Our target was a ribbon-helix-helix protein of the CopG type from an unclassified Frankia, and the sequence may represent just one domain of it. The site lay near its C-terminus, along a strand running from V62 to L67, flanked by R61 on one side and V68 and A69 on the other.

The target sequence: MPDYTRLTVNINSETAAALKEIAERRGISYTEAVRRAVAILKLVEDETQKGHTIQINEGKRVRDIVLVA

The starting binder, a 125-residue nanobody: EVQLQASGGGFVQPGGSLRLSCAASGYTSSIIIMGWFRQAPGKEREFVSAINIRGGGRTYYADSVKGRFTISRDNSKNTVYLQMNSLRAEDTATYYCAPFELEGYFLWVDTDDYWGQGTQVTVSS

Predicted complex (target, then binder):
Amino acid sequence: MPDYTRLTVNINSETAAALKEIAERRGISYTEAVRRAVAILKLVEDETQKGHTIQINEGKRVRDIVLVA
Amino acid sequence: EVQLQASGGGFVQPGGSLRLSCAASGYTSSIIIMGWFRQAPGKEREFVSAINIRGGGRTYYADSVKGRFTISRDNSKNTVYLQMNSLRAEDTATYYCAPFELEGYFLWVDTDDYWGQGTQVTVSS
């Protein structure tokens, strides 16, 4: 039996536009886009807590990123 | 083209203090955020602190330094300061200053660019 929780939130226009763009690009529902966003956020939070660095590797260029509040 | 010069490092006992300076010269009008990262031999580089040098001066700190380090700016001198108090052995590293970019919820720093020699901080009894 699926165990779901209903979540109702207010989000700003920037966040709403990003969700729409991602959902359309990937052909997924807004609910699935939110699930994926939370999974990524949790990964970043957990790895940062361990002292790990998140990097974007563009081949010839590597940039460090830091999640801020 | 902008040049950043880090200075103020040295040898200090645990619990001591140091103040680092990062002076910007050249084409400084493009810089919005200045800050620090550090690297000890054999370890990955680590974000330390950053400050928005435009507008309201928002500050950012790594969890490992919150409450001990304070970043500040003097825009009349194009200089950012890092006051480091309650220093610990794990703070030993070369400290580099660099421009950062804020995009969404992330600070970004280009790790392939070399922003100068850095300044050595050594905390030892």

Residues are numbered sequentially along each chain, without an antibody numbering scheme. Every structure and binding effect I describe was predicted by computation, not measured.

At the start, the binder's CDR3 lay alongside the target strand, with Y105, L107, V109 and T111 pairing backbone to backbone with the target's V68, V66, D64 and V62. From the binder's framework, R45 formed a salt bridge with D64, while F47 and Y60 rested on V66 and V68. Each variant was built on the best design so far, which I call the parent sequence, and compared with it.

The model said that F106->Y, in CDR3, greatly weakened the interface. The phenylalanine had lain against the target's I65 and L67, whereas the tyrosine variant could not be placed reliably. Perhaps the added hydroxyl was unwelcome among those nonpolar side chains.

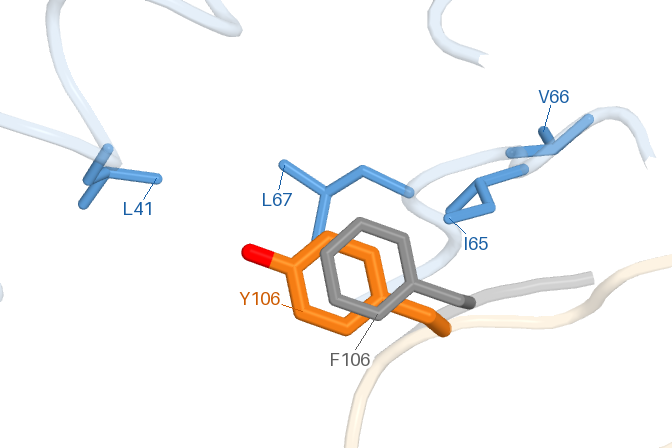
F106->Y beside the target's L41, I65, V66 and L67, with the old side chain gray, the new one orange and target residues blue. The close-ups each come from a single predicted structure, whose polar contacts are dashed; the text follows the consensus of the predictions, so the two can differ.

When binding was assessed for Y105->F, one residue earlier, the variant was predicted to bind less strongly than the parent sequence. The tyrosine's only steady contact had been a backbone hydrogen bond with the target's V68, which phenylalanine could also make in principle. Yet no dependable pose emerged, and the contacts did not explain why.

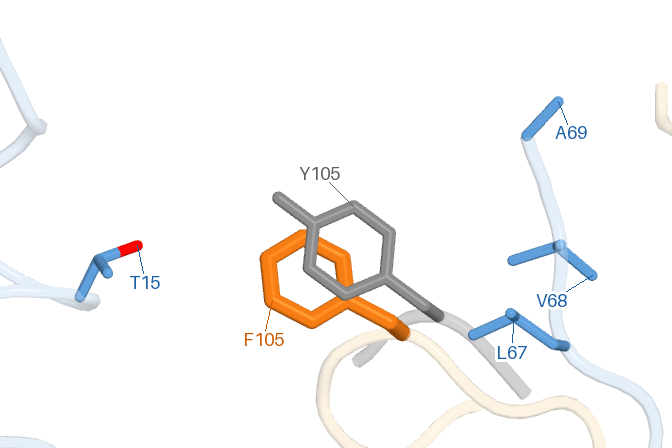
Y105->F near the target's T15, L67, V68 and A69.

From what the model said, L107->V in CDR3 likely diminished binding a great deal. Leucine had paired with the backbone of the target's V66 and leaned on V68. With valine, the binder's position became uncertain, possibly because the shorter, branched side chain could not cover V68 as well.

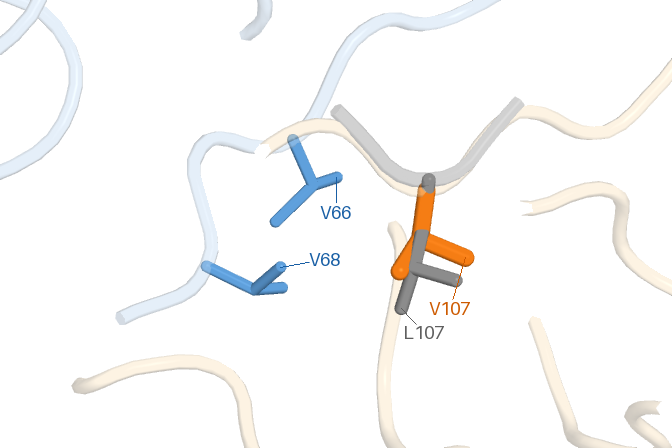
L107->V with the target's V66 and V68.

The binder bearing D112->F, late in CDR3, performed much like the parent sequence in the prediction. Aspartate had hydrogen-bonded to the backbone of the target's R61 and V62, while phenylalanine lay against K60 and R61. Either the new packing offset the lost bonds or this position mattered little. The aspartate stayed.

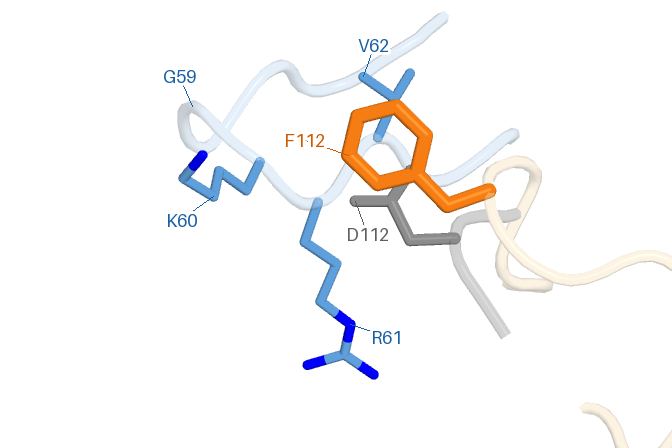
D112->F next to the target's K60, R61 and V62.

F106->L was worth a look, because it impaired predicted binding. The ring's contacts with the target's I65 and L67 gave way to an uncertain pose. Since leucine is also nonpolar, I inferred that greasiness alone was not enough here, and that size or flatness counted too.

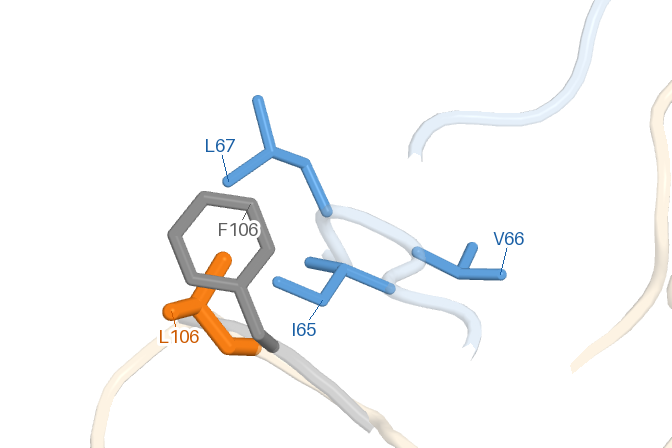
F106->L beside the target's I65, V66 and L67.

For the F106->W variant, predicted binding probably improved. Tryptophan kept the contacts with the target's I65 and L67 and extended them to V66 and to V44, in a helix. Its broader ring plausibly covered more of this hydrophobic patch. Elsewhere in CDR3, E101 gained a salt bridge with the target's R63. This variant became the parent sequence.

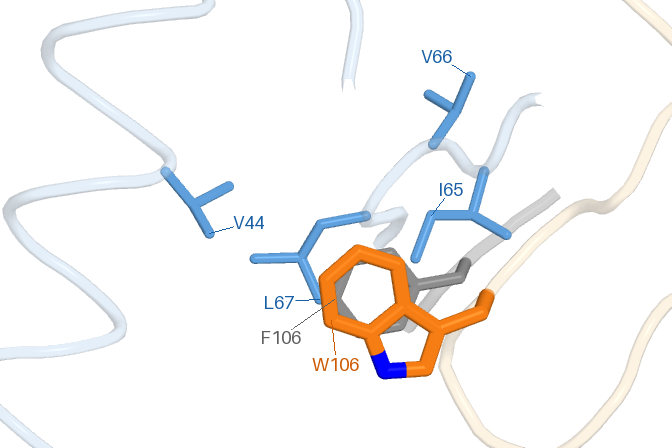
F106->W among the target's V44, I65, V66 and L67.

The model said that T111->V, in CDR3, left the interface about as strong as before. Valine kept the backbone pairing with the target's V62 and added packing on V62 and R63, but lacked the hydroxyl that had also bonded to V62. The binder's R45 gained a backbone hydrogen bond to the target's T53, while E101 lost its salt bridge. The trades seemed to cancel, and the swap was not kept.

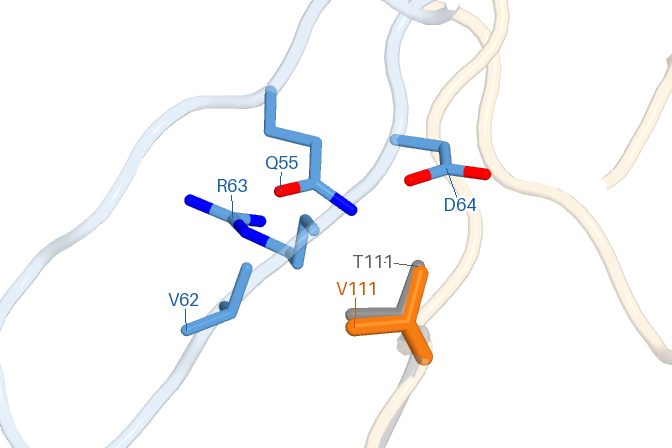
T111->V with the target's Q55, V62, R63 and D64.

Assessed for binding, the W106->D variant was predicted to hold the target far less strongly than the parent sequence. A small, charged side chain replaced the ring that had covered the target's V44, I65, V66 and L67, and the model found no convincing arrangement. Burying a carboxylate on such a surface would likely be costly.

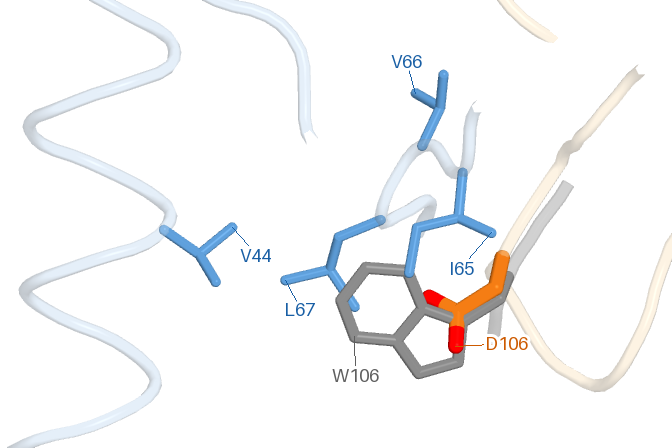
W106->D, laid onto the earlier design's pose, beside the target's V44, I65, V66 and L67.

From what the model said, Y105->D likely had little effect on binding. Aspartate preserved the backbone bond with the target's V68, although neighboring W106 slipped off V44. This suggested that the tyrosine ring had contributed little, which made the earlier phenylalanine result harder still to explain. The parent sequence was unchanged.

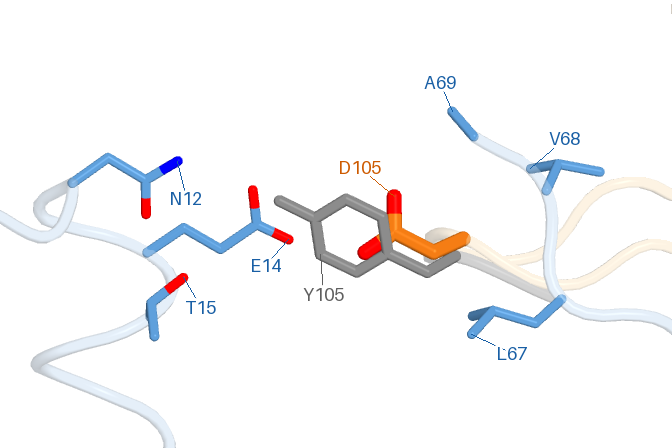
Y105->D near the target's N12, E14, T15 and V68.

The binder bearing Y105->W, W108->F, V109->Y and T111->V, all in CDR3, was predicted to outperform the parent sequence. W105 kept its backbone bond with the target's V68 and reached a helix, settling against E14, T15 and A18. F108 held on to R63 and I65 but let go of I56. Y109 added a side-chain hydrogen bond to D64, and V111 exchanged threonine's hydroxyl bond for packing on V62.

Elsewhere, the binder's E101 gained a salt bridge with the target's R61 and D110 packed against that same arginine, while W106 lost V44. No single swap could take the credit, and all four were carried forward.

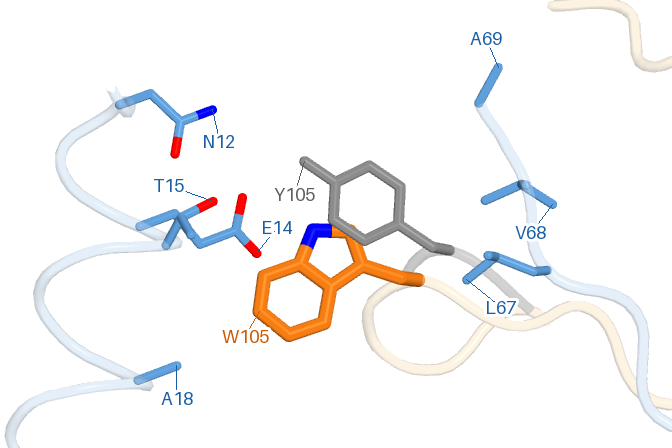
Y105->W with the target's E14, T15, A18 and V68.

The CDR3 combination E101->L, L107->F, D110->E and D112->E was worth a look, because it severely impaired predicted binding. In the parent sequence, E101 had formed salt bridges with the target's R61 and R63, D110 had paired with R61, L107 had rested on V68, and D112 had only grazed the target. The variant had no trustworthy pose. Losing a charge partner or crowding V68 might have been responsible, but the effects could not be separated.

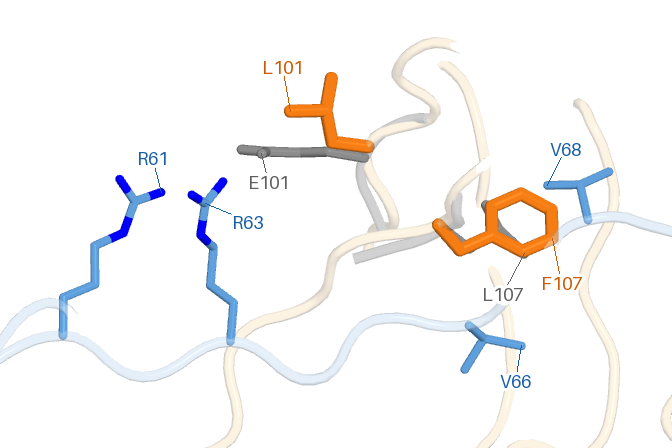
L107->F and E101->L with the target's R61, R63, V66 and V68.

For the variant with W105->Y, F108->G, V111->L and D112->S, again in CDR3, predicted binding probably deteriorated sharply. Y105 gave up the target's E14, T15 and A18 for a hydrogen bond to N12 and contact with A69. Glycine at 108 left no side chain to pack on R63 and I65, and probably made the strand floppier. L111 added contacts with Q55 and R63, and S112 remained marginal. The binder's E44 also met the target's T53, and W106 regained V44. I suspected that losing the two larger rings outweighed these gains, though no swap was isolated here.

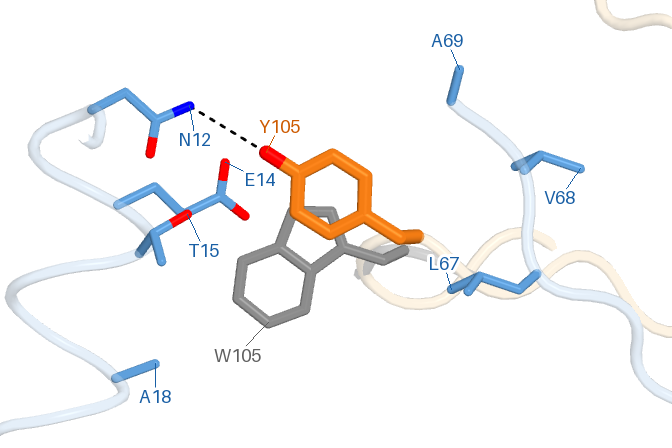
W105->Y near the target's N12, E14, T15, A18, V68 and A69.

The model said that I53->L, in CDR2, left the interface intact. Neither side chain made lasting contact with the target, so there was presumably little to gain or lose. The isoleucine stayed.

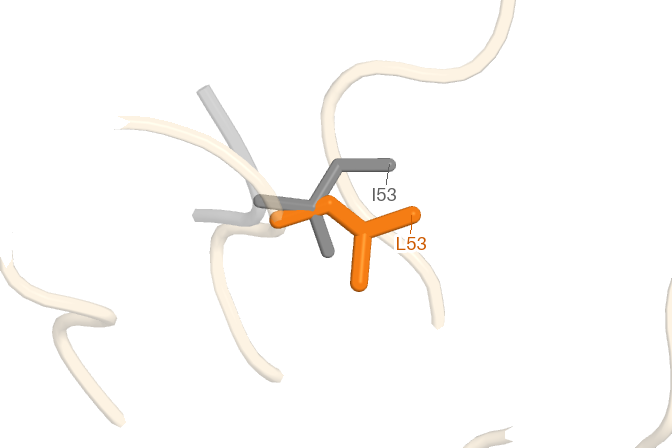
I53->L, with no target residue close enough to be drawn.

When Y109->D was assessed, the variant was predicted to bind far less strongly than the parent sequence. This CDR3 tyrosine had engaged the target's D64 through its backbone, a side-chain hydrogen bond and packing. With aspartate, the model could not settle on a pose. Setting one negative charge beside another was a likely cause, along with the loss of the ring.

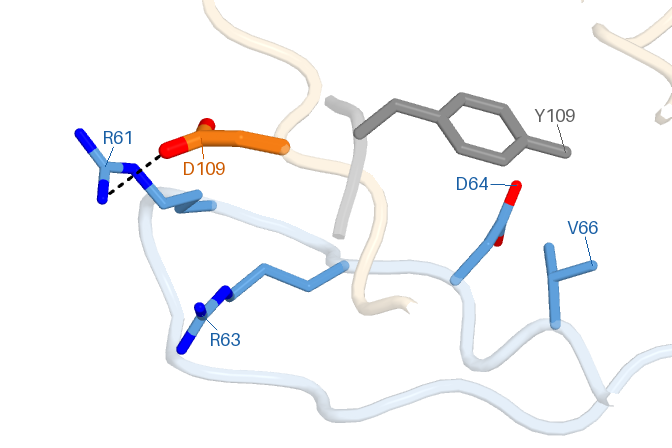
Y109->D beside the target's R61, R63, D64 and V66.

From what the model said, W105->D likely diminished binding. The backbone bond with the target's V68 survived, but the packing on E14, T15 and A18 disappeared. Aspartate had earlier been an even trade for tyrosine here, so its falling short of tryptophan suggested that reaching the helix was useful in its own right.

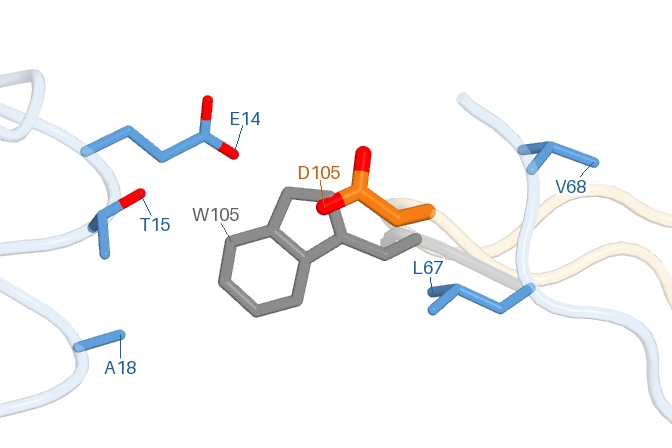
W105->D with the target's E14, T15, A18 and V68.

The binder bearing E103->R, in CDR3, outperformed the parent sequence in the prediction. Glutamate had made no persistent contact, whereas arginine formed a salt bridge with the target's E58, in a loop. The binder's W106 also returned to V44. These gains apparently outweighed the arginine's closeness to the target's positively charged R63 and the loss of the salt bridge between E101 and R61. This variant became the parent sequence.

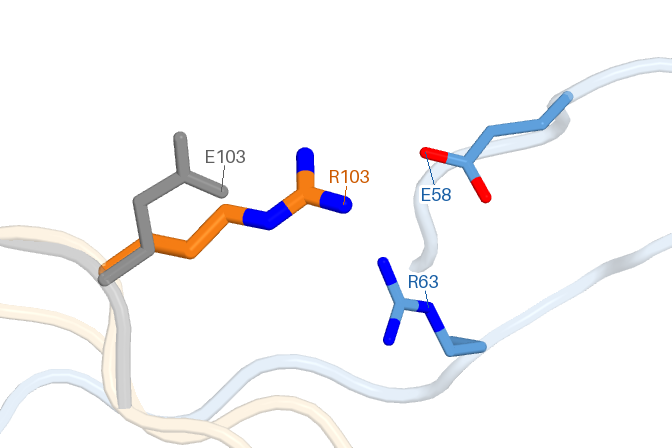
E103->R with the target's E58 and R63.

R58->V in CDR2, together with L107->I, F108->A and D110->E in CDR3, was worth a look, because the set badly impaired predicted binding. R58 had merely brushed the target's A69, but L107 had covered V68, F108 had lain on I56, R63 and I65, and D110 had formed a salt bridge with R61. The variant could not be positioned with any assurance. Removing the ring at 108 and reshaping 107 were plausible causes, though the blame could not be assigned.

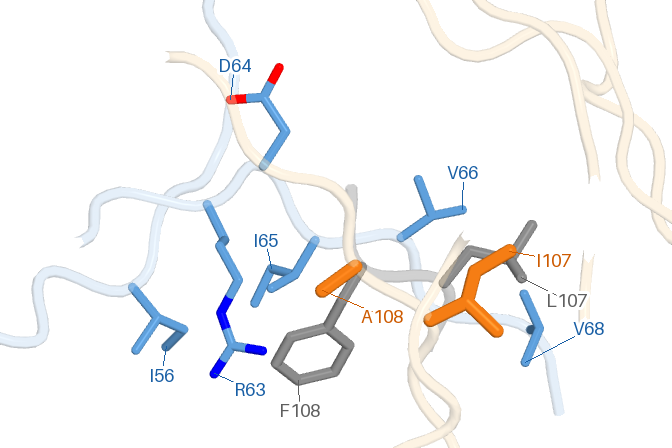
L107->I and F108->A with the target's I56, R63, I65, V66 and V68.

For the R58->E variant, predicted binding probably persisted unchanged. The CDR2 arginine's glancing contact with the target's A69 vanished, and glutamate found no steady partner. Tolerance of a charge reversal suggested that this position contributed little, and the arginine stayed.

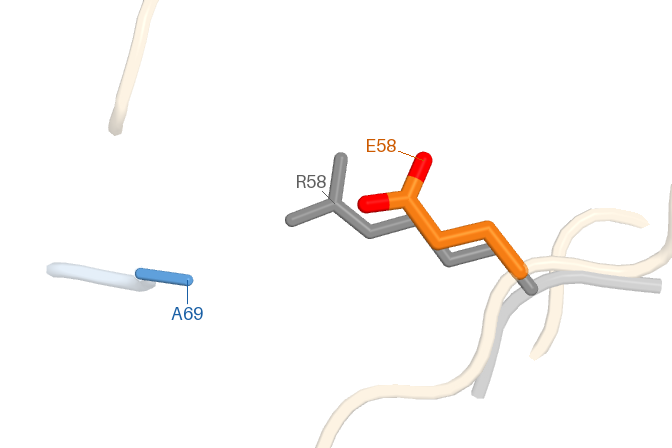
R58->E near the target's A69.

The best design overall was therefore the one that combined E103->R, Y105->W, F106->W, W108->F, V109->Y and T111->V. It was predicted to bind far better than the starting nanobody, although confidence in its modelled interface was only moderate.

Its sequence: EVQLQASGGGFVQPGGSLRLSCAASGYTSSIIIMGWFRQAPGKEREFVSAINIRGGGRTYYADSVKGRFTISRDNSKNTVYLQMNSLRAEDTATYYCAPFELRGWWLFYDVDDYWGQGTQVTVSS

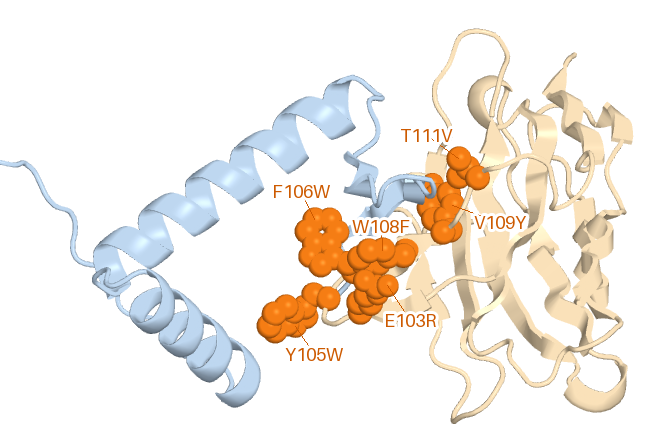
The whole final complex, with the target pale blue, the binder pale orange and the side chains that differ from the start as orange spheres.

So what did this target want from a binder? The predictions favored a CDR3 that paired with the target's strand, through binder positions 105, 107 and 109, and covered the surface around it with large side chains. Tryptophan did best at 106, on the target's V44 and I65 to L67, and at 105, where it reached E14, T15 and A18. Leucine suited 107, against V68. Position 108 appeared to need an aromatic ring over I56, R63 and I65, although it was only ever changed alongside other positions. At 109, the best design offered D64 a tyrosine.

Around that core, the predictions favored complementary charges: the binder's R103 with the target's E58, E101 with R63, D110 with R61, and R45 with D64. The framework's F47 and Y60 supplied further packing on V66 and V68. Binder positions 53, 58, 111 and 112 tolerated the single swaps tried. What the predictions argued against was aspartate at 106 or 109, tyrosine or leucine at 106, phenylalanine at 105, valine at 107, and giving up the tryptophan at 105.